The target is UPF0235 protein H3C57_05075, from Gammaproteobacteria.

Target sequence: MAARPELLCGRWENDCLVLPVRVRARTRRLELGAPRAGRLQLSLTAPPLDGRANAQAQELLADHFGVNASRISLVQGASSRDKLFRIDAPSRLPPQLLQA

Starting minibinder sequence: SEFDGLSDAETRRVLAELLAYEQGVETEEDARFDRLHQEFKAAARAGDHRRAAEAARRAVEFASQSEDLEVQYFADVYRLVYRYFLRLARAGQ

Here is the predicted structure of the unmutated complex.
């Protein structure tokens, strides 16, 4: 089995990546940023209330980790900037999570 | 604003979402806004309508001055709940 690369944040739980993120809503662009303080930074255009930011975060993560959004679950933080996602068997890892 | 003309039922839904919201504190600006947010939540949960209105007013003042677009969005939310609690406080007299 090939060794998994060292991650700047998040941890593996079997084939699932458990990923802490920090969300900022109402930004100009949908963007995956570098980790800060142990959380992957997500910029979302959706508002912070009414759940739309959560759905948008799932779509953004799906795009960057190469999986369908149905493989991504929000484990904690539905009503918080600080969220914990679980990504089942990601097919790739965004360079923001990897050592240079 | 998207919060103009809301019924009381609609306002209570926004209020419930606001009460459930947790900001996550990373910066000094986050910490300042979070203190105002927690003060509002405590007053609203206690049924202290005058205190909730005053906390919301302070949150509007803080949020309106921010360059952060998410915080500016909360200025509109807090203006809505300010008007709501001010009306409740006046009706309770």
């Amino acid at each position: 089995m090939a060794a998994r690369p060292e991650l700047l944040c998040g941890r593996w739980e079997n084939d699932c990546l458990v990923l802490p993120v920090r969300v900022r809503a109402r930004t100009r662009r949908l963007e995956l940023g570098a980790p800060r303080a142990g959380r992957l930074q997500l910029s979302l255009t959706a508002p912070p209330l009414d759940g739309r930011a959560n759905a948008q975060a799932q779509e953004l993560l799906a795009d960057h980790f190469g999986v369908n959004a149905s493989r991504i679950s929000l484990v904690q933080g539905a009503s918080s900037r600080d969220k914990l996602f679980r990504i089942d068997a990601p097919s790739r890892l965004p360079p923001q999570l990897l050592q240079a | 604003s998207e919060f103009d003309g809301l019924s009381d039922a609609e306002t209570r839904r926004v209020l419930a979402e606001l009460l459930a919201y947790e900001q996550g504190v990373e910066t000094e600006e986050d910490a300042r806004f979070d203190r105002l947010h927690q003060e509002f939540k405590a007053a609203a949960r206690a049924g202290d309508h005058r205190r909730a209105a005053e906390a919301a007013r302070r949150a509007v003042e803080f949020a309106s001055q921010s360059e952060d677009l998410e915080v500016q969005y909360f200025a509109d939310v807090y203006r809505l709940v300010y008007r709501y609690f001010l009306r409740l406080a006046r009706a309770g007299q």

All structures and binding effects described here are computed, not measured.

What happens when the starting binder takes E17Q, E26D and Q72H together?

Prediction: Binding is about the same, and the starting design remains the running best. In helix 1, binder Gln17 lies against target Leu49 and Asp50 as Glu17 did. The shorter Asp26 in the binder's loop keeps a salt bridge to target Arg22, but gives up packing against it and the bridge to target Arg36. Binder position 72, in helix 4, makes no lasting contact either way.

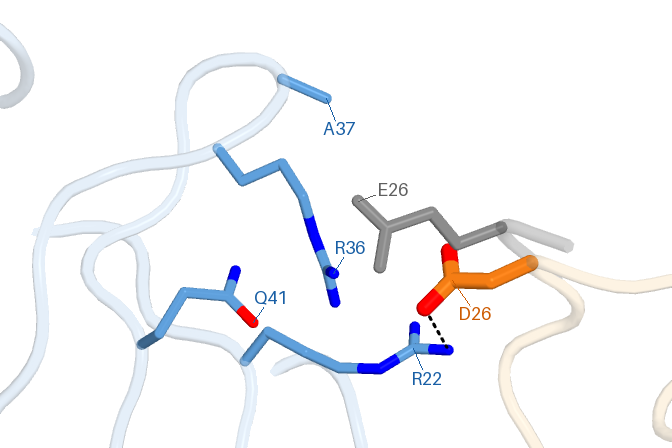
E26D beside target Arg22, Arg36, Ala37 and Gln41, with the old side chain gray, the new one orange and target residues blue. Throughout, dashed lines are the polar contacts of just the one model drawn; the text follows the consensus of the predictions, so the two can differ.

How does the binder respond to Q23Y and L69G?

Prediction: The pair is predicted to be helpful, and this variant becomes the running best. Binder Tyr23, in the loop, rests against target Arg81 as glutamine did. In helix 4, binder Leu69 packed against target Arg26, whereas glycine only grazes it and neighboring Ala25. An aromatic ring may suit the arginine, or less bulk at 69 may ease the fit, but neither change is tested alone.

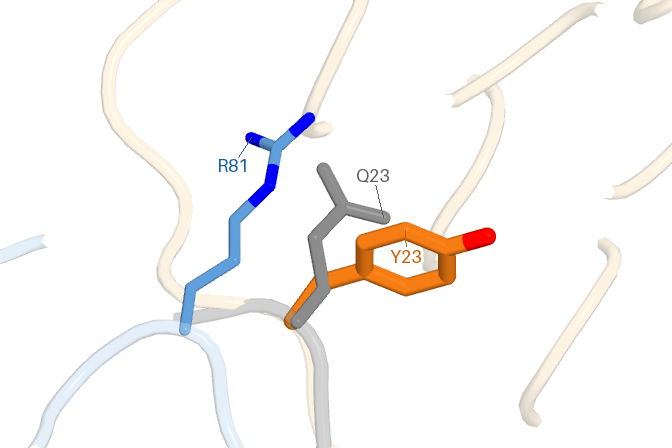
Q23Y beside target Arg81.

What do R12Q and E17Q do to the running best?

Prediction: Predicted affinity holds about level, and neither change is kept. Binder position 12, in helix 1, has no stable contact before or after. Binder Glu17 hydrogen-bonded to the backbone of target Asp50 while sitting near its negative charge; Gln17 simply packs against Asp50 and still meets target Leu49. Relief of the repulsion may offset the lost bond.

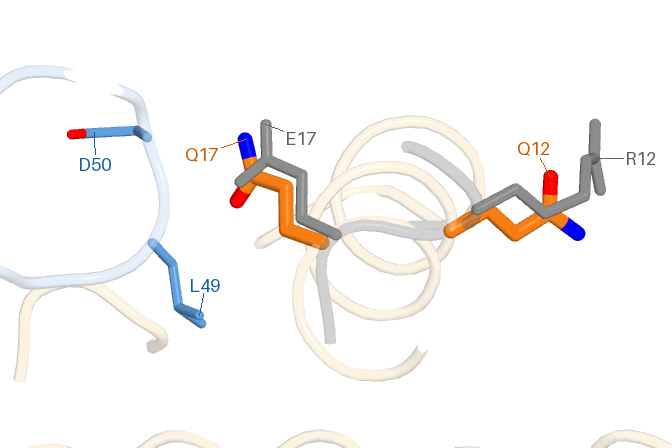
E17Q and R12Q, with target Leu49 and Asp50.

What follows from replacing two glycines, with G24Q and G69Q?

Prediction: Predicted binding is weaker, so both glycines stay. Binder Gly24 made a backbone hydrogen bond to target Arg22. Gln24 instead bonds to target Ser80 and lies against Arg81 and Asp82, while binder Glu22 loses its backbone pairing with target Arg81. Binder Gln69 packs against target Arg26. The loop may need glycine's flexibility at 24, though position 69 could share the blame.

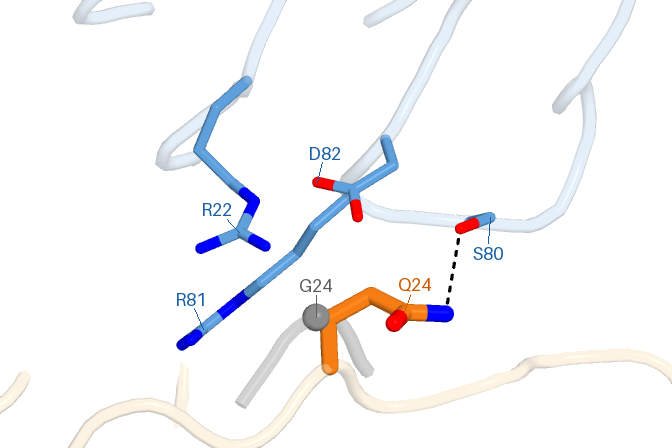
G24Q among target Arg22, Ser80, Arg81 and Asp82.

How does a variant with E26N and F74Y fare?

Prediction: Predicted affinity decreases, and the variant is set aside. Binder Glu26 formed salt bridges with target Arg22 and Arg36, whereas neutral Asn26 offers only a hydrogen bond to Arg22. In helix 4, binder Tyr74 covers target Pro48 and Leu49 as phenylalanine did. The lost charge is a plausible cause, although a hydroxyl beside that nonpolar patch could also be costly.

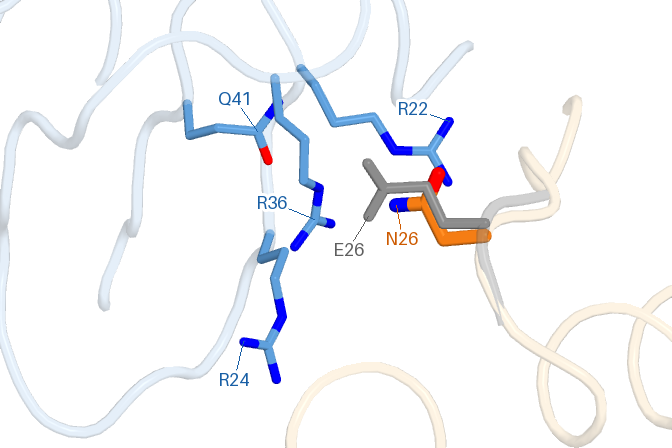
E26N with target Arg22, Arg24, Arg36 and Gln41.

What is the effect of E22Q alone?

Prediction: The change is predicted to be harmless, but it is not adopted. In the binder's loop, Glu22 paired backbone to backbone with target Ser79 and Arg81. Gln22 keeps the Ser79 pairing, still lies against target Ser80, and makes a backbone hydrogen bond to Ser80 in place of the Arg81 pairing. Since these bonds use the main chain, the charge here appears dispensable.

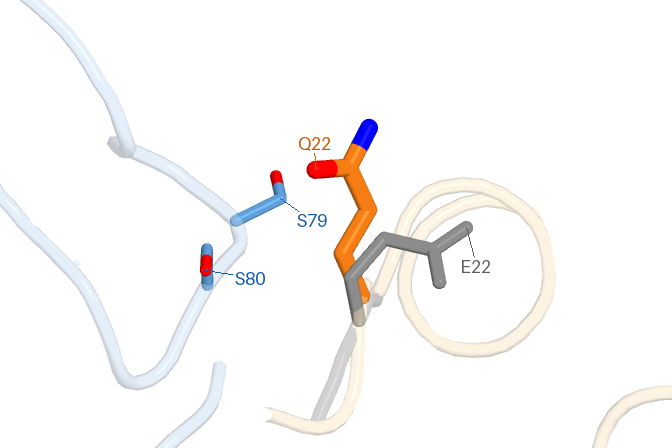
E22Q next to target Ser79 and Ser80.

What does Y23V do in the same loop?

Prediction: Predicted affinity increases, and Val23 joins the running best. Binder Tyr23 leaned on target Arg81, while Val23 engages it through a backbone hydrogen bond. Binder Tyr21 also gains a hydrogen bond to Arg81, and binder Glu70 one to the backbone of target Ala25, although binder Glu22 loses its pairing with Arg81. The compact, branched side chain may let the loop settle more favorably.

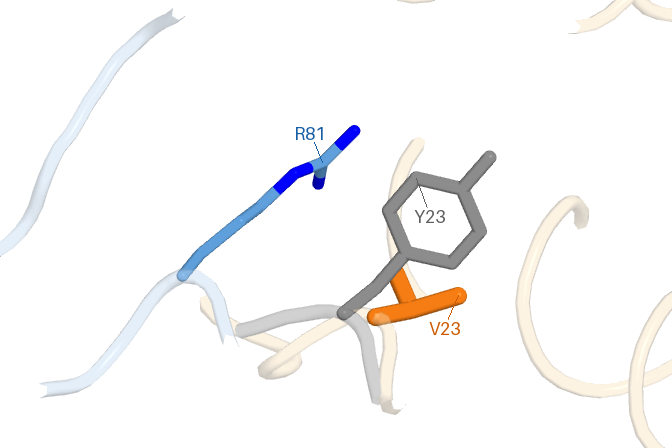
Y23V beside target Arg81.

What comes of combining E17A, Y21F and F33E?

Prediction: Predicted binding is stronger, and all three changes are carried forward. Binder Ala17 keeps contact with target Leu49 but no longer meets Asp50. In the loop, binder Phe21 also stays on Leu49, and packs against target Arg81 where tyrosine made a hydrogen bond. In helix 2, binder Phe33 hardly reached Arg81; Glu33 forms a salt bridge with it as binder Asp30 loses its own. Nonpolar groups around a leucine and an acid near an arginine make chemical sense, but the gain cannot be assigned to any one change.

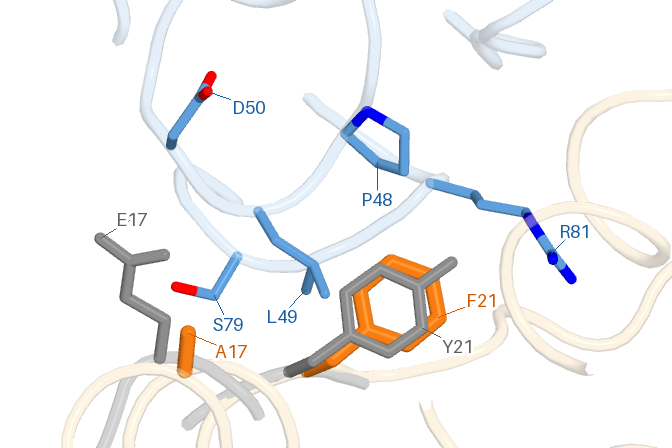
Y21F and E17A with target Pro48, Leu49, Asp50, Ser79 and Arg81.

How do D30N, E70D and Y73I act together?

Prediction: There is little difference in predicted binding, so the running best stands. Binder Asn30, in helix 2, trades salt bridges with target Arg22 and Arg24 for a hydrogen bond to Arg22. In helix 4, binder Asp70 keeps the bridge to target Arg81 and adds hydrogen bonds to it and to the backbone of target Ala25. Binder Ile73 still meets target Arg26 and Pro48, exchanging Pro47 for Ala25. Gains and losses may cancel.

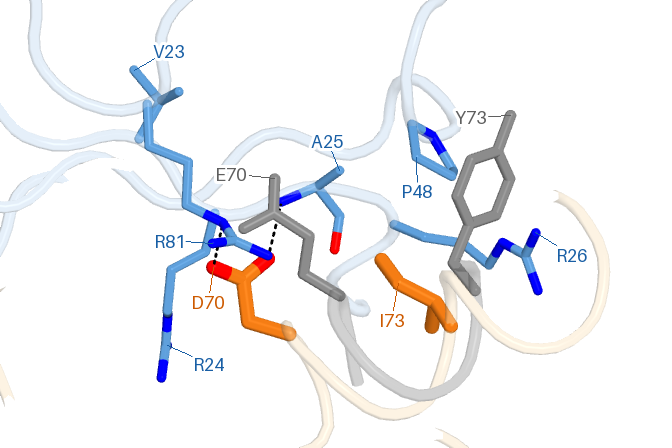
E70D and Y73I, with the old binder laid onto the new pose, near target Val23, Arg24, Ala25, Arg26, Pro48 and Arg81.

What about A20H, in helix 1?

Prediction: Predicted affinity is essentially unchanged, and the binder keeps Ala20. Alanine and histidine both only brush target Ser79, which suggests that this position lies at the edge of the interface, where a larger side chain finds little to engage.

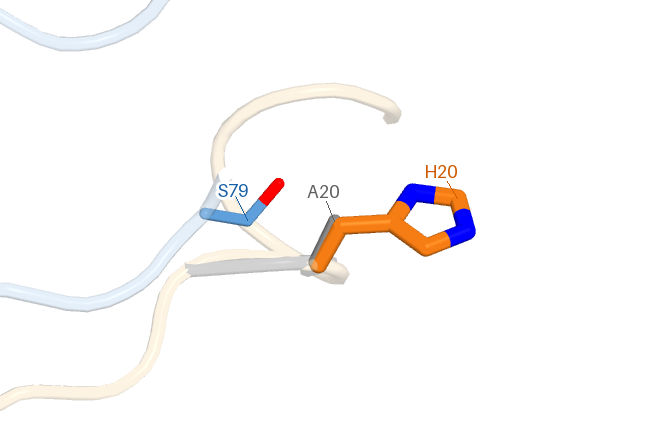
A20H near target Ser79.

How does E70I affect the design?

Prediction: This change is predicted to be harmful and is dropped. Binder Glu70 lay against target Ala25, Pro48 and Arg81, forming a salt bridge with the last. Ile70 packs against target Arg24 and Ala25 but cannot pair with a charge. Since the tolerated Asp70 variant kept that bridge, an acid seems to matter here.

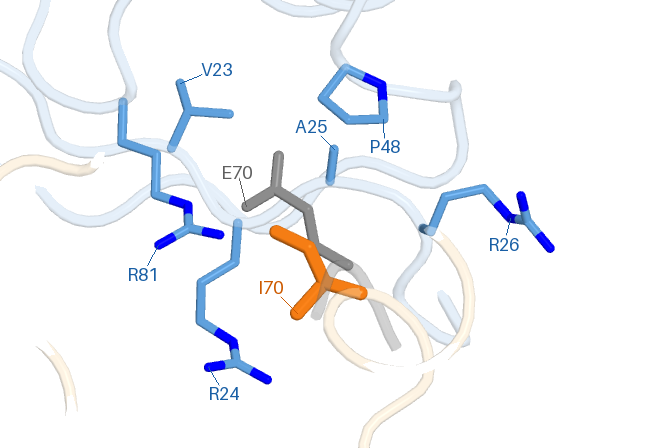
E70I among target Val23, Arg24, Ala25, Arg26, Pro48 and Arg81.

What results from E22G, E26D and E33L?

Prediction: Predicted binding is much weaker, and none of the changes is kept. Binder Gly22 retains its backbone pairing but no longer rests on target Ser80. Binder Asp26 still bridges to target Arg22 and Arg36 without packing against them. Binder Leu33 loses the salt bridge to target Arg81 and scarcely reaches it. Asp26 was tolerated in an earlier variant, so a looser loop at 22, leucine at 33 or the combination may be responsible.

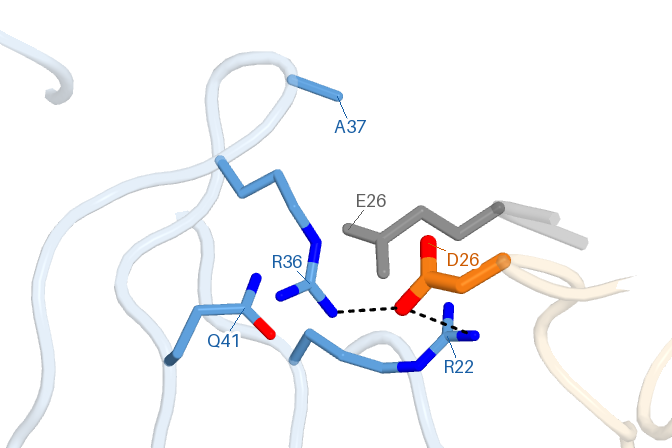
E26D with target Arg22, Arg36, Ala37 and Gln41.

What happens with Y73V, in helix 4?

Prediction: Valine is predicted to be harmless, though the running best keeps Tyr73. Binder Val73 stays against target Arg26 and Pro48 but loses Pro47, and binder Glu26 loses its salt bridge to target Arg22. Together with the Ile73 variant, this suggests that a smaller nonpolar side chain can stand in for the ring.

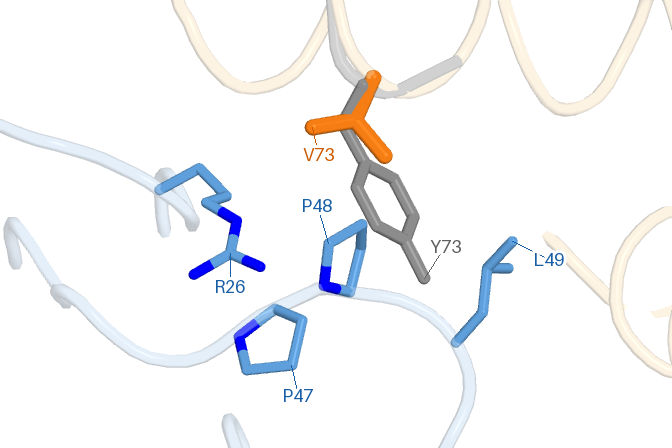
Y73V beside target Arg26, Pro47, Pro48 and Leu49.

Where do F21L and E33D take the design?

Prediction: Predicted affinity decreases sharply, and the variant is discarded. Binder Phe21 packed against target Leu49 and Arg81, whereas Leu21 only skims Leu49 and Ser79. Binder Asp33 keeps the salt bridge to Arg81, but binder Glu22 loses its backbone pairing with that residue. Loss of the ring's broad surface is the likelier cause, although the shorter acid may contribute.

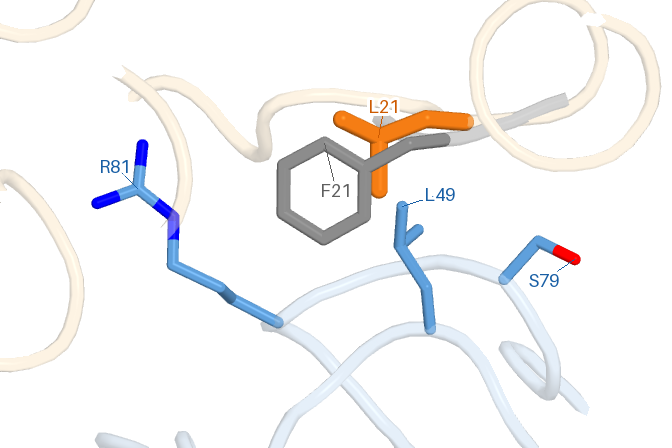
F21L with target Leu49, Ser79 and Arg81.

What does the loop change V23D bring?

Prediction: Aspartate is predicted to be harmful, so valine stays. Binder Val23 has only glancing contact with target Arg22 and Arg81 in the running best. Asp23 makes backbone hydrogen bonds to both and a salt bridge to Arg81, so the contacts do not explain the decline. One possibility is the cost of drawing another charge out of water in an already acidic loop.

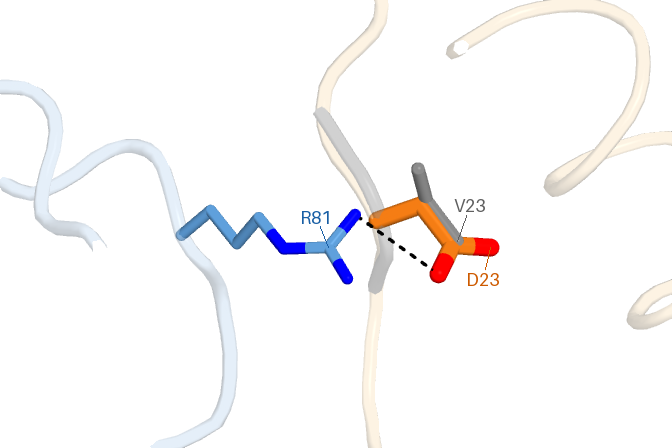
V23D beside target Arg81.

How does E33W play out in helix 2?

Prediction: Predicted binding stays about level, and the binder keeps Glu33. Binder Trp33 lies against target Arg81 instead of forming a salt bridge, while binder Asp30 picks up a bridge to that arginine. Packing and the neighboring acid may together compensate, so a charge at 33 does not appear essential.

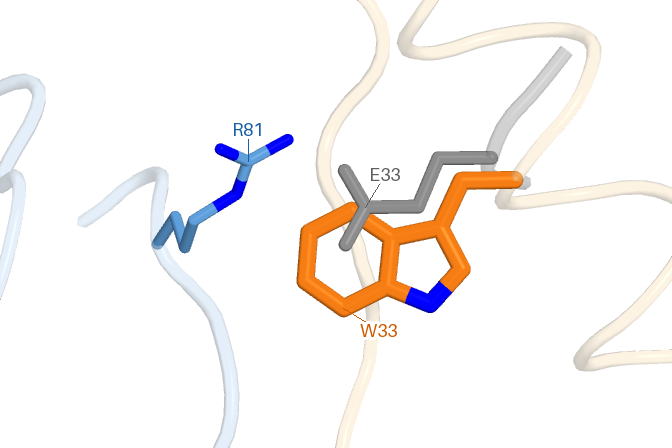
E33W beside target Arg81.

The best design overall is the variant that introduces E17A, Y21F and F33E. Relative to the start it also carries Q23V and L69G. Its predicted binding is much stronger than the starting design's, and its interface is modelled with confidence.

Final sequence: SEFDGLSDAETRRVLAALLAFEVGVETEEDAREDRLHQEFKAAARAGDHRRAAEAARRAVEFASQSEDGEVQYFADVYRLVYRYFLRLARAGQ

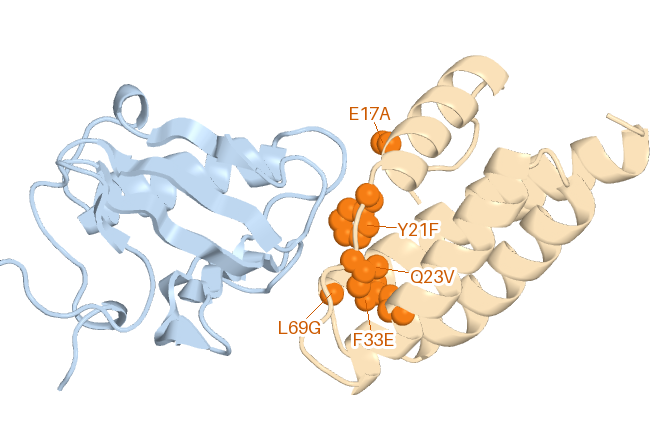
The whole final complex, with the target pale blue, the binder pale orange and side chains that differ from the start as orange spheres.

The predictions favor a binder that covers target Pro47, Pro48 and Leu49 with nonpolar surface and meets the surrounding arginines with acids. Binder Ala17, Phe21, Tyr73, Phe74 and Val77 supply the cover. An aromatic ring appears preferable at 21, where it reaches both target Leu49 and Arg81, while 73 accepts smaller nonpolar side chains.

Among the binder's acids, Glu70, facing target Arg81, has the clearest support. Binder Glu26 pairs with target Arg22 and Arg36, binder Asp30 with Arg22 and Arg24, binder Asp68 with Arg24, and binder Glu2 with target Arg26. Binder position 33 can meet target Arg81 with either glutamate or tryptophan. In the binder's loop, backbone hydrogen bonds do much of the work, and the predictions favor glutamate or glutamine at 22, valine at 23 and glycine at 24.

The single changes predicted to weaken binding are isoleucine at binder position 70 and aspartate at 23. Also best avoided, though their members are not separated, are G24Q with G69Q, E26N with F74Y, and above all F21L with E33D and the trio E22G, E26D and E33L.